The target is a PqqD family protein from Nocardiaceae.

Target sequence: MQLRSQDLAVSQLDDETVLLDLRKSSYISIKGSGVELVRLLSDNRSETDLVSALVAKFDVGEAQAATDVRQFLDGMRDRGLLDE

Starting nanobody (VHH), numbered sequentially along the chain: EVQLVESGGGLVQPGGSLRLSCAASGRTSSLYRMGWFRQAPGKGRELVASIRWSDGRTYYPDSVEGRFTISRDNAKRMVYLQMNSLRAEDTAVYYCAANEAFDGKGGDSYWGQGTQVTVSS

Modelled complex:
Amino acid sequence: MQLRSQDLAVSQLDDETVLLDLRKSSYISIKGSGVELVRLLSDNRSETDLVSALVAKFDVGEAQAATDVRQFLDGMRDRGLLDE
Amino acid sequence: EVQLVESGGGLVQPGGSLRLSCAASGRTSSLYRMGWFRQAPGKGRELVASIRWSDGRTYYPDSVEGRFTISRDNAKRMVYLQMNSLRAEDTAVYYCAANEAFDGKGGDSYWGQGTQVTVSS
Repeated sequence: MQLRSQDLAVSQLDDETVLLDLRKSSYISIKGSGVELVRLLSDNRSETDLVSALVAKFDVGEAQAATDVRQFLDGMRDRGLLDE
Repeated sequence: EVQLVESGGGLVQPGGSLRLSCAASGRTSSLYRMGWFRQAPGKGRELVASIRWSDGRTYYPDSVEGRFTISRDNAKRMVYLQMNSLRAEDTAVYYCAANEAFDGKGGDSYWGQGTQVTVSS
């Protein structure tokens, strides 16, 4: 899975990522660990890749990282922001 | 249920200045960022300024850096865009926007109707 490549503008702010969904005109602010997840999703990644990255970067337990990734990805899917 | 109303658009000569205003009303307590976007004919909508509602931290893309300034008045629920040294390429419809933070849930966004800015001699 990866971030949708068409009609999506990405801007990196210091501690945030801003997405503009040009199809829906949605203005989305992402903070926290989601910033790293969006950065990684510039390439094709598995859910396991994302979980491992959060564990490595944020010193979070694997179970908590898996929960956070799943919730984030489900939210991204619901908004049509992923190519799978 | 946030309403955004822009004002201040118009016709201005190159090198001139214009100030846009955006009033927010409704359930504004959940807002995370407000910003200004623009869309020129035949182009995609682009971010030109953003401000974090809670602390006023700003962001500008390189194309407007040093010429545009976003500011807020939290008591009045207002956001402003001061545009200086305007150029023909700044001609666009300007939209005020606001959002809630997205963390897998939430992340609704709200838009004004747009206000035309035309930079022409």

All structures and outcomes here are computed predictions, with no experimental confirmation.

## Candidate 1

The mutation p.Arg33Tyr, in the binder's CDR1, reduces predicted binding. Arg33 forms a salt bridge with target Glu16. Tyrosine hydrogen-bonds to that glutamate and rests against it and target Ser29, but these neutral contacts apparently do not make up for the charge pair. The binder also loses contacts from Arg45 to target Leu20 and from Gly107 to target Arg79. The starting design remains the parent.

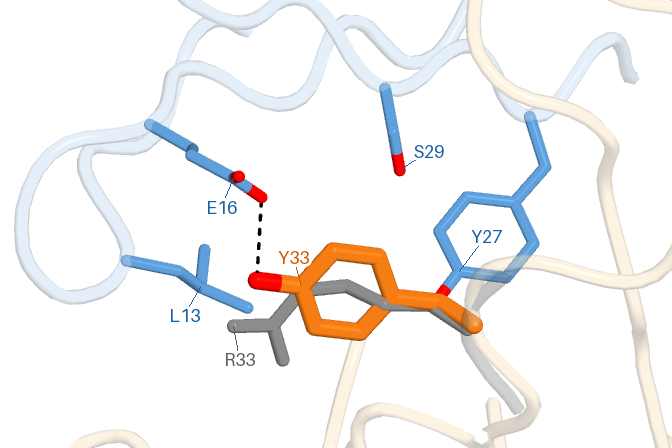
The p.Arg33Tyr site, with the old side chain in gray, the new one in orange, and target Leu13, Glu16, Tyr27 and Ser29 in blue. Only one of the repeated predictions is pictured each time, with dashes for its possible hydrogen bonds; some don't hold up in repeat predictions, and the text doesn't count them.

## Candidate 2

At the same position, p.Arg33Leu has a negative predicted effect. Leucine lies against target Tyr27 instead of pairing with Glu16, and binder Ser50 loses its hydrogen bond to Tyr27. Both replacements remove the positive charge, which suggests that the salt bridge is what matters here. Arg33 stays.

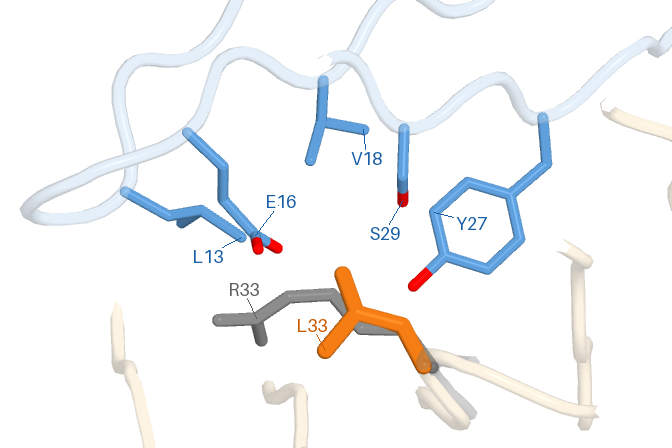
The p.Arg33Leu site with target Leu13, Glu16, Val18, Tyr27 and Ser29.

## Candidate 3

Together, p.Ser50Arg in CDR2 and p.Asp103Ala in CDR3 greatly reduce predicted binding. In the parent, Ser50 hydrogen-bonds to target Tyr27, while Asp103 only grazes target Gln71 and Phe72. The candidate cannot be placed reliably on the target, so its contacts are unknown. Arginine may be too large for the space beside Tyr27, but either mutation could be responsible. Both are dropped.

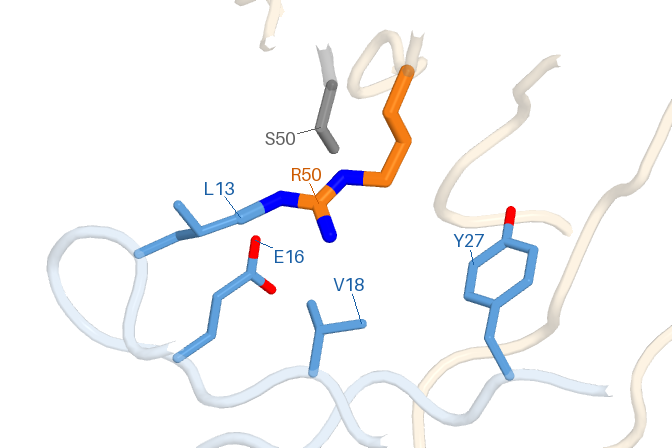
A view of p.Ser50Arg with target Leu13, Glu16, Val18 and Tyr27.

## Candidate 4

With p.Ser109Gln in CDR3, predicted binding is essentially unchanged. Like serine, glutamine touches target Ser26 and hydrogen-bonds to the backbone of Tyr27, though it no longer packs against that residue. Binder Lys105 gains a contact with target Gln71, while binder Arg45, Ser50 and Gly107 lose contacts. The preserved bond to the target backbone may explain why either polar side chain serves. The parent is retained.

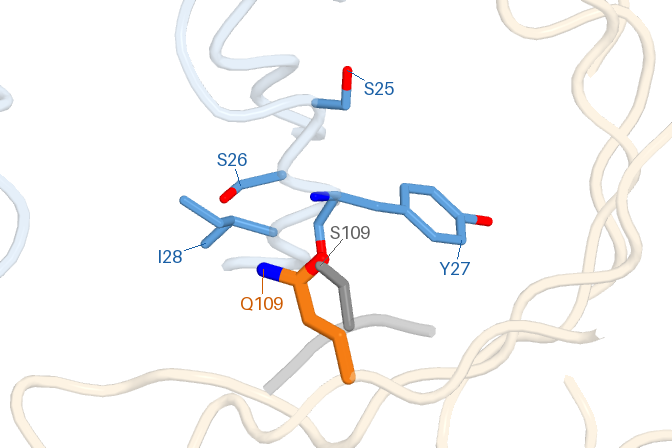
The mutation p.Ser109Gln beside target Ser25, Ser26, Tyr27 and Ile28.

## Candidate 5

The predicted effect of p.Asn99Phe, in CDR3, is negative. Asn99 lies against a target strand, hydrogen-bonding to the Tyr27 backbone and to Ser29. A phenyl ring is bulkier and can form neither bond, a plausible cause, although the modelled complex is too uncertain to show the new contacts. Asn99 stays.

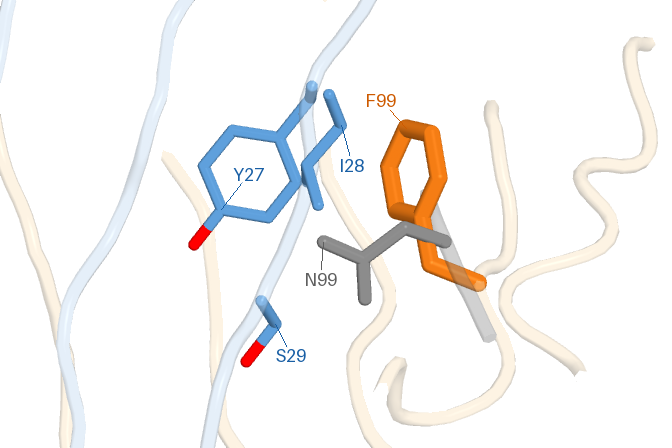
The p.Asn99Phe site with target Tyr27, Ile28 and Ser29.

## Candidate 6

Combining p.Ser50Val in CDR2 with p.Asp108Ser in CDR3 leaves predicted binding about the same. Valine gives up the hydrogen bond to target Tyr27 and only brushes that residue and Leu13. Binder position 108 loses its faint contact with target Arg79. Among other shifts, binder Arg33 settles against Tyr27 and binder Lys105 against target Gln71. The Ser50 hydrogen bond thus appears dispensable, unless the other changes compensate for it. Neither mutation is kept.

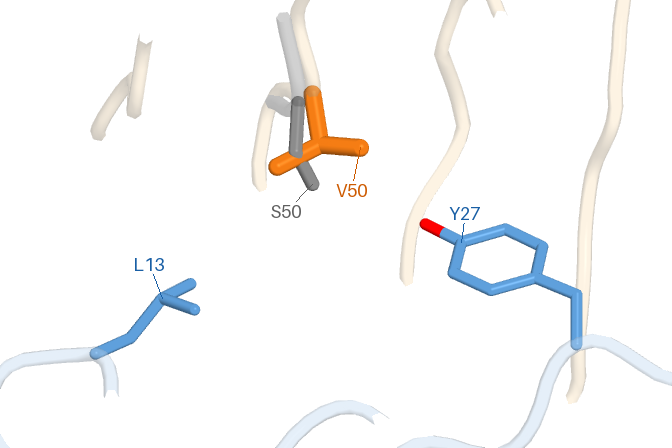
A view of p.Ser50Val with target Leu13 and Tyr27.

## Candidate 7

In CDR3, p.Ala97Ile has a neutral predicted effect. Isoleucine meets target Tyr27 just as alanine does, while binder Trp111 loses its packing on that tyrosine and binder Arg45 and Ser109 lose touch with target Leu20 and Ser26, respectively. The extra bulk seems to rearrange the packing without a net gain, and the parent stands.

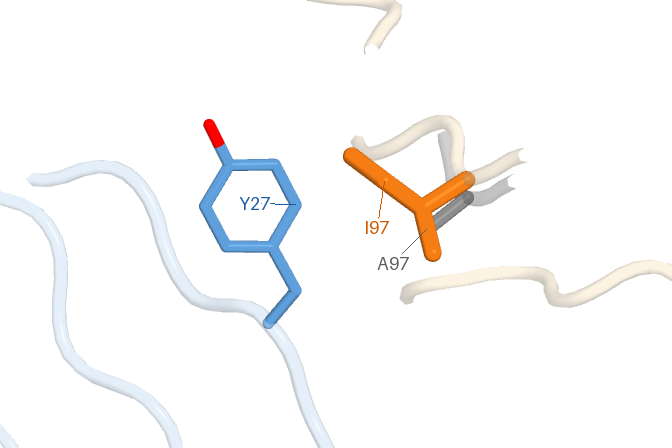
The mutation p.Ala97Ile beside target Tyr27.

## Candidate 8

After p.Arg57His in CDR2, predicted binding is roughly unchanged. Arg57 forms salt bridges with Asp14 and Asp15 in a target loop, whereas histidine makes no lasting contact. That so little changes suggests these bridges contribute little, perhaps because water competes for the charges. The mutation is not carried forward.

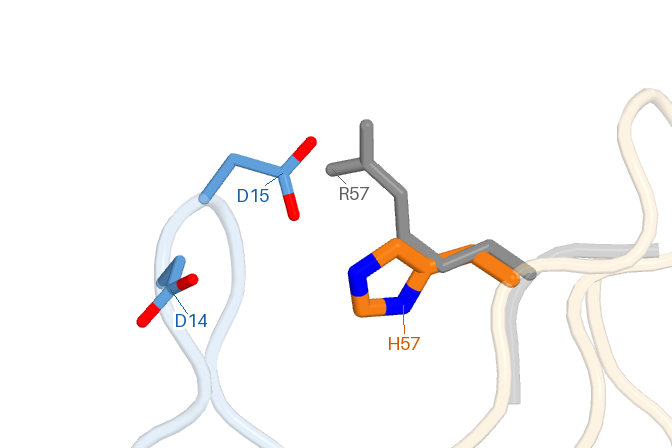
The p.Arg57His site with target Asp14 and Asp15.

## Candidate 9

The CDR3 pair p.Phe102Lys and p.Ser109Arg has a strongly negative predicted effect. In the parent, Phe102 sits among target strand residues Ile28 and Ile30 and helix residues Phe72, Gly75, Met76 and Arg79, with its backbone bonded to that of target Ser29. Binder Ser109 hydrogen-bonds to the target's Tyr27 backbone. No dependable binding arrangement emerges for the candidate. Placing a charge in a largely hydrophobic pocket is a likely cause, but its effect cannot be separated from that of the arginine. Both are discarded.

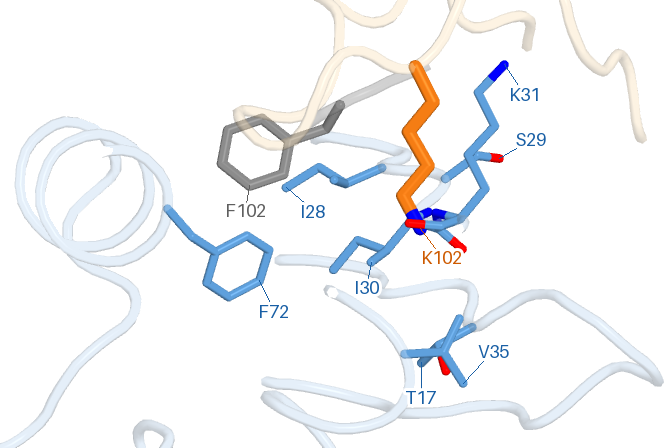
The p.Phe102Lys variant laid onto the parent's pose, with target residues including Ile28, Ser29, Ile30 and Phe72.

## Candidate 10

The CDR1 pair p.Tyr32His and p.Met34Ile improves predicted binding. Histidine keeps the tyrosine's hydrogen bond and packing with target Glu16 but gives up contact with target Ser29 and Lys31. Binder residue 34 scarcely reaches target Tyr27 before or after. Elsewhere, binder Arg33 gains packing on target Leu13, and binder Ser109 leaves target Ser26. These contacts do not clearly explain the gain, and neither mutation can be credited alone. Both enter the new parent.

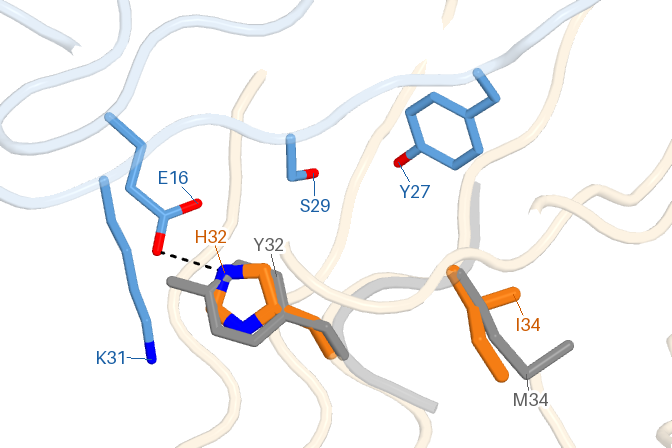
The mutations p.Tyr32His and p.Met34Ile with target Glu16, Tyr27, Ser29 and Lys31.

## Candidate 11

With p.Arg52Glu in CDR2, predicted binding is reduced. Arg52 forms salt bridges with target Asp15 and Glu16. Glutamate removes them and puts a negative charge close to Glu16, and several other contacts shift. Lost attraction and added repulsion probably both count at this acidic patch. Arg52 stays.

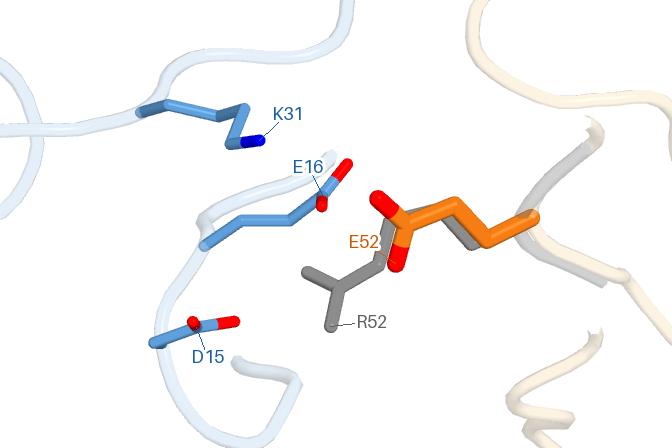
A view of p.Arg52Glu with target Asp15, Glu16 and Lys31.

## Candidate 12

The mutation p.Ala101Asp, in CDR3, has a negative predicted effect. Alanine's packing against target Lys31 becomes a salt bridge, and binder His32 and Ser109 gain contacts too, so the contacts alone do not account for the result. Stripping water from a carboxylate next to binder Phe102 may cost more than the bridge returns. The parent keeps Ala101.

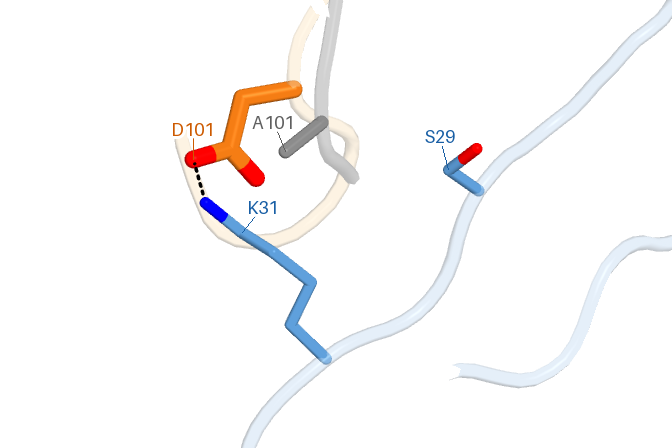
The p.Ala101Asp site with target Ser29 and Lys31.

## Candidate 13

At the base of CDR3, p.Ala97Met reduces predicted binding. Methionine still contacts target Tyr27, but binder Asn99 and Ser109 both stop packing against it. Since isoleucine is tolerated here in the earlier parent, the trouble may be methionine's longer reach, which could displace its neighbours. The mutation is dropped.

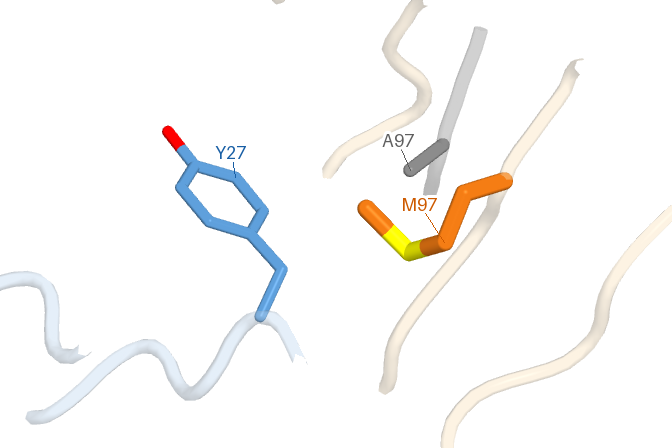
The mutation p.Ala97Met beside target Tyr27.

## Candidate 14

The predicted effect of p.Gly35Asp, in CDR1, is positive. Glycine hardly contacts target Tyr27, whereas aspartate both packs against it and hydrogen-bonds to it. The backbones of binder Ala97 and Ala98 also gain hydrogen bonds to this tyrosine, while binder Ser50 loses its bond to it and Asn99 its bond to the Tyr27 backbone. Aspartate plausibly fills a gap and gives the tyrosine hydroxyl a better set of polar partners. This candidate becomes the parent.

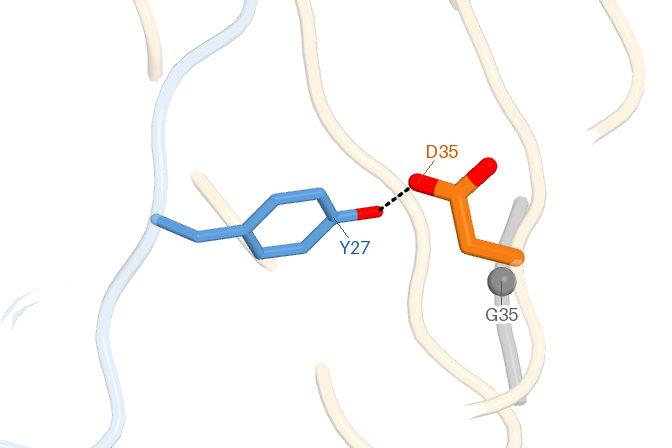
A view of p.Gly35Asp with target Tyr27.

## Candidate 15

With p.Asp35Leu in CDR1 and p.Lys105Tyr in CDR3, predicted binding is sharply reduced. Leucine touches target Val18 and Tyr27 but cannot keep the aspartate's hydrogen bond. Tyr105 retains the lysine's packing on target Gln71 and adds a hydrogen bond to it. Backbone bonds from binder Ala97 to Tyr27 and from binder Gly107 to target Arg79 disappear, although binder Asn99 gains bonds to Tyr27. Losing the polar partner at position 35 is a reasonable explanation given candidate 14, but Tyr105 may contribute. Neither mutation is kept.

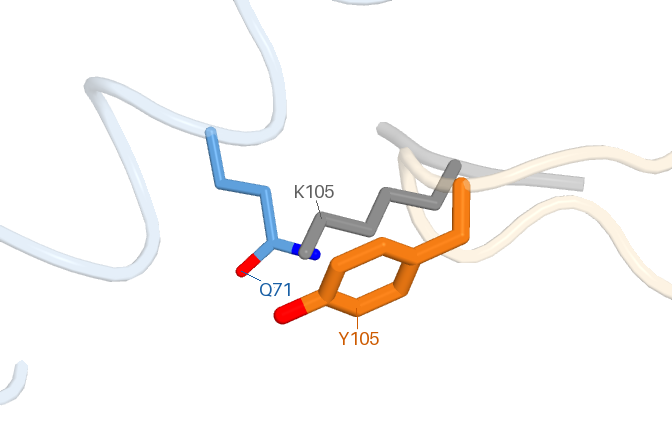
The p.Lys105Tyr site with target Gln71.

## Candidate 16

In CDR3, p.Gly104Asn has a negative predicted effect. Glycine skims the target helix at Gln71, Phe72 and Gly75, and asparagine makes similarly faint contact with Gln71, Gly75 and Asp78. The clearer changes are in its binder neighbours: Asp103 and Lys105 lose their hold on Gln71, and Gly107 loses its backbone bond to target Arg79. A side chain here may alter how the loop turns. Gly104 stays.

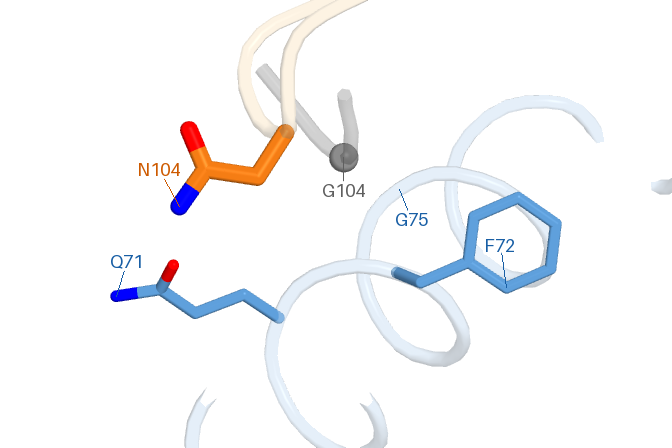
The mutation p.Gly104Asn beside target Gln71, Phe72 and Gly75.

## Candidate 17

The CDR3 mutation p.Ala98Gly leaves predicted binding effectively unchanged. This residue hydrogen-bonds to target Tyr27 through its backbone, which glycine does equally well, and no other contact changes. The methyl group appears to add little, and the parent is retained.

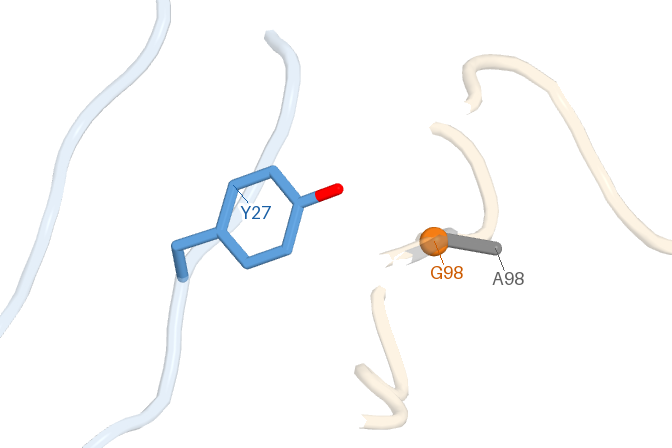
The p.Ala98Gly site with target Tyr27.

## Candidate 18

With p.Gly104Ser in CDR3, predicted binding is reduced. Serine itself rests against target Gln71, but binder Asp103 again loses its backbone hydrogen bond to that residue, and binder Lys105 its packing. Asparagine and serine disrupt the same contacts, which suggests that the loop needs glycine's small size or backbone freedom. The mutation is dropped.

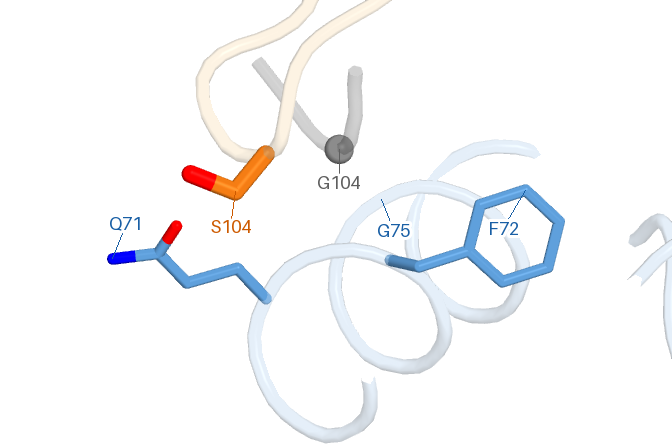
A view of p.Gly104Ser with target Gln71, Phe72 and Gly75.

## Candidate 19

In CDR2, p.Trp53Thr improves predicted binding. Neither tryptophan nor threonine contacts the target consistently, and the only new interaction is between binder framework residue Leu47 and target Leu13. Direct contacts at position 53 therefore do not explain the gain, though the smaller side chain might let the binder settle differently. The mutation is kept.

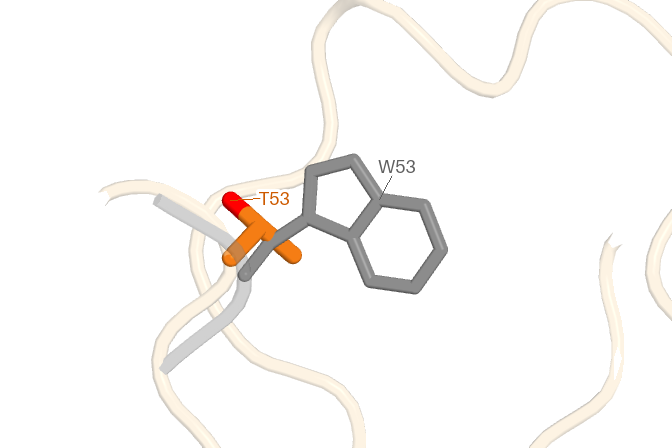
The p.Trp53Thr site, with no target residue near enough to be drawn.

## Final design

The best design is candidate 19, which carries p.Tyr32His, p.Met34Ile, p.Gly35Asp and p.Trp53Thr. Its predicted binding is greatly improved over the start, and its interface is modelled with confidence.

Final sequence: EVQLVESGGGLVQPGGSLRLSCAASGRTSSLHRIDWFRQAPGKGRELVASIRTSDGRTYYPDSVEGRFTISRDNAKRMVYLQMNSLRAEDTAVYYCAANEAFDGKGGDSYWGQGTQVTVSS

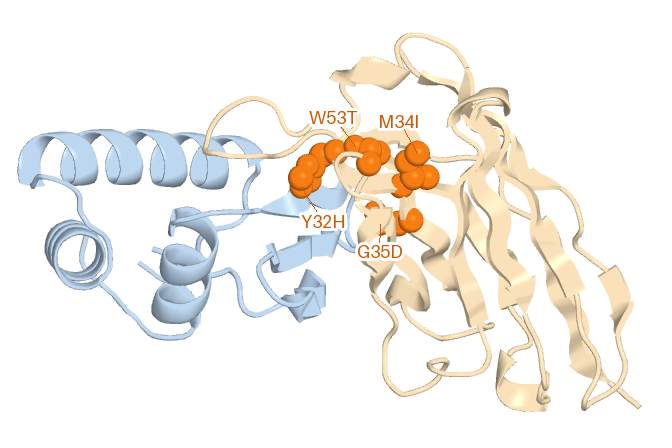
The whole final complex, with the target in pale blue, the binder in pale orange and the side chains that differ from the start as orange spheres.

## What this target wants from a binder

The predictions favor a binder that surrounds target Tyr27 with both packing and polar partners. On the binder, aromatic Phe37 and Trp111 cover it and target Leu20, Asp35 supplies a hydrogen bond, and Asn99 and Ser109 bond along the same target strand. Alanine is enough at binder position 97.

At the target's acidic Asp15 and Glu16, the predictions favor arginine at binder positions 33 and 52, while the charge at 57 matters less. Binder Phe102 fills the hydrophobic pocket between target strand and helix, although it is never varied alone, and Gly104 appears to keep the adjoining loop against target Gln71. His32 with Ile34, and Thr53, are also favored in the binder, for reasons the contacts leave open.

The predictions argue against uncharged replacements at binder position 33, acidic side chains at 52 or 101, methionine at 97, a bulky ring at 99 and a side chain at 104. The largest predicted losses come from pairs whose members cannot be judged separately: Arg50 with Ala103, Lys102 with Arg109, and Leu35 with Tyr105.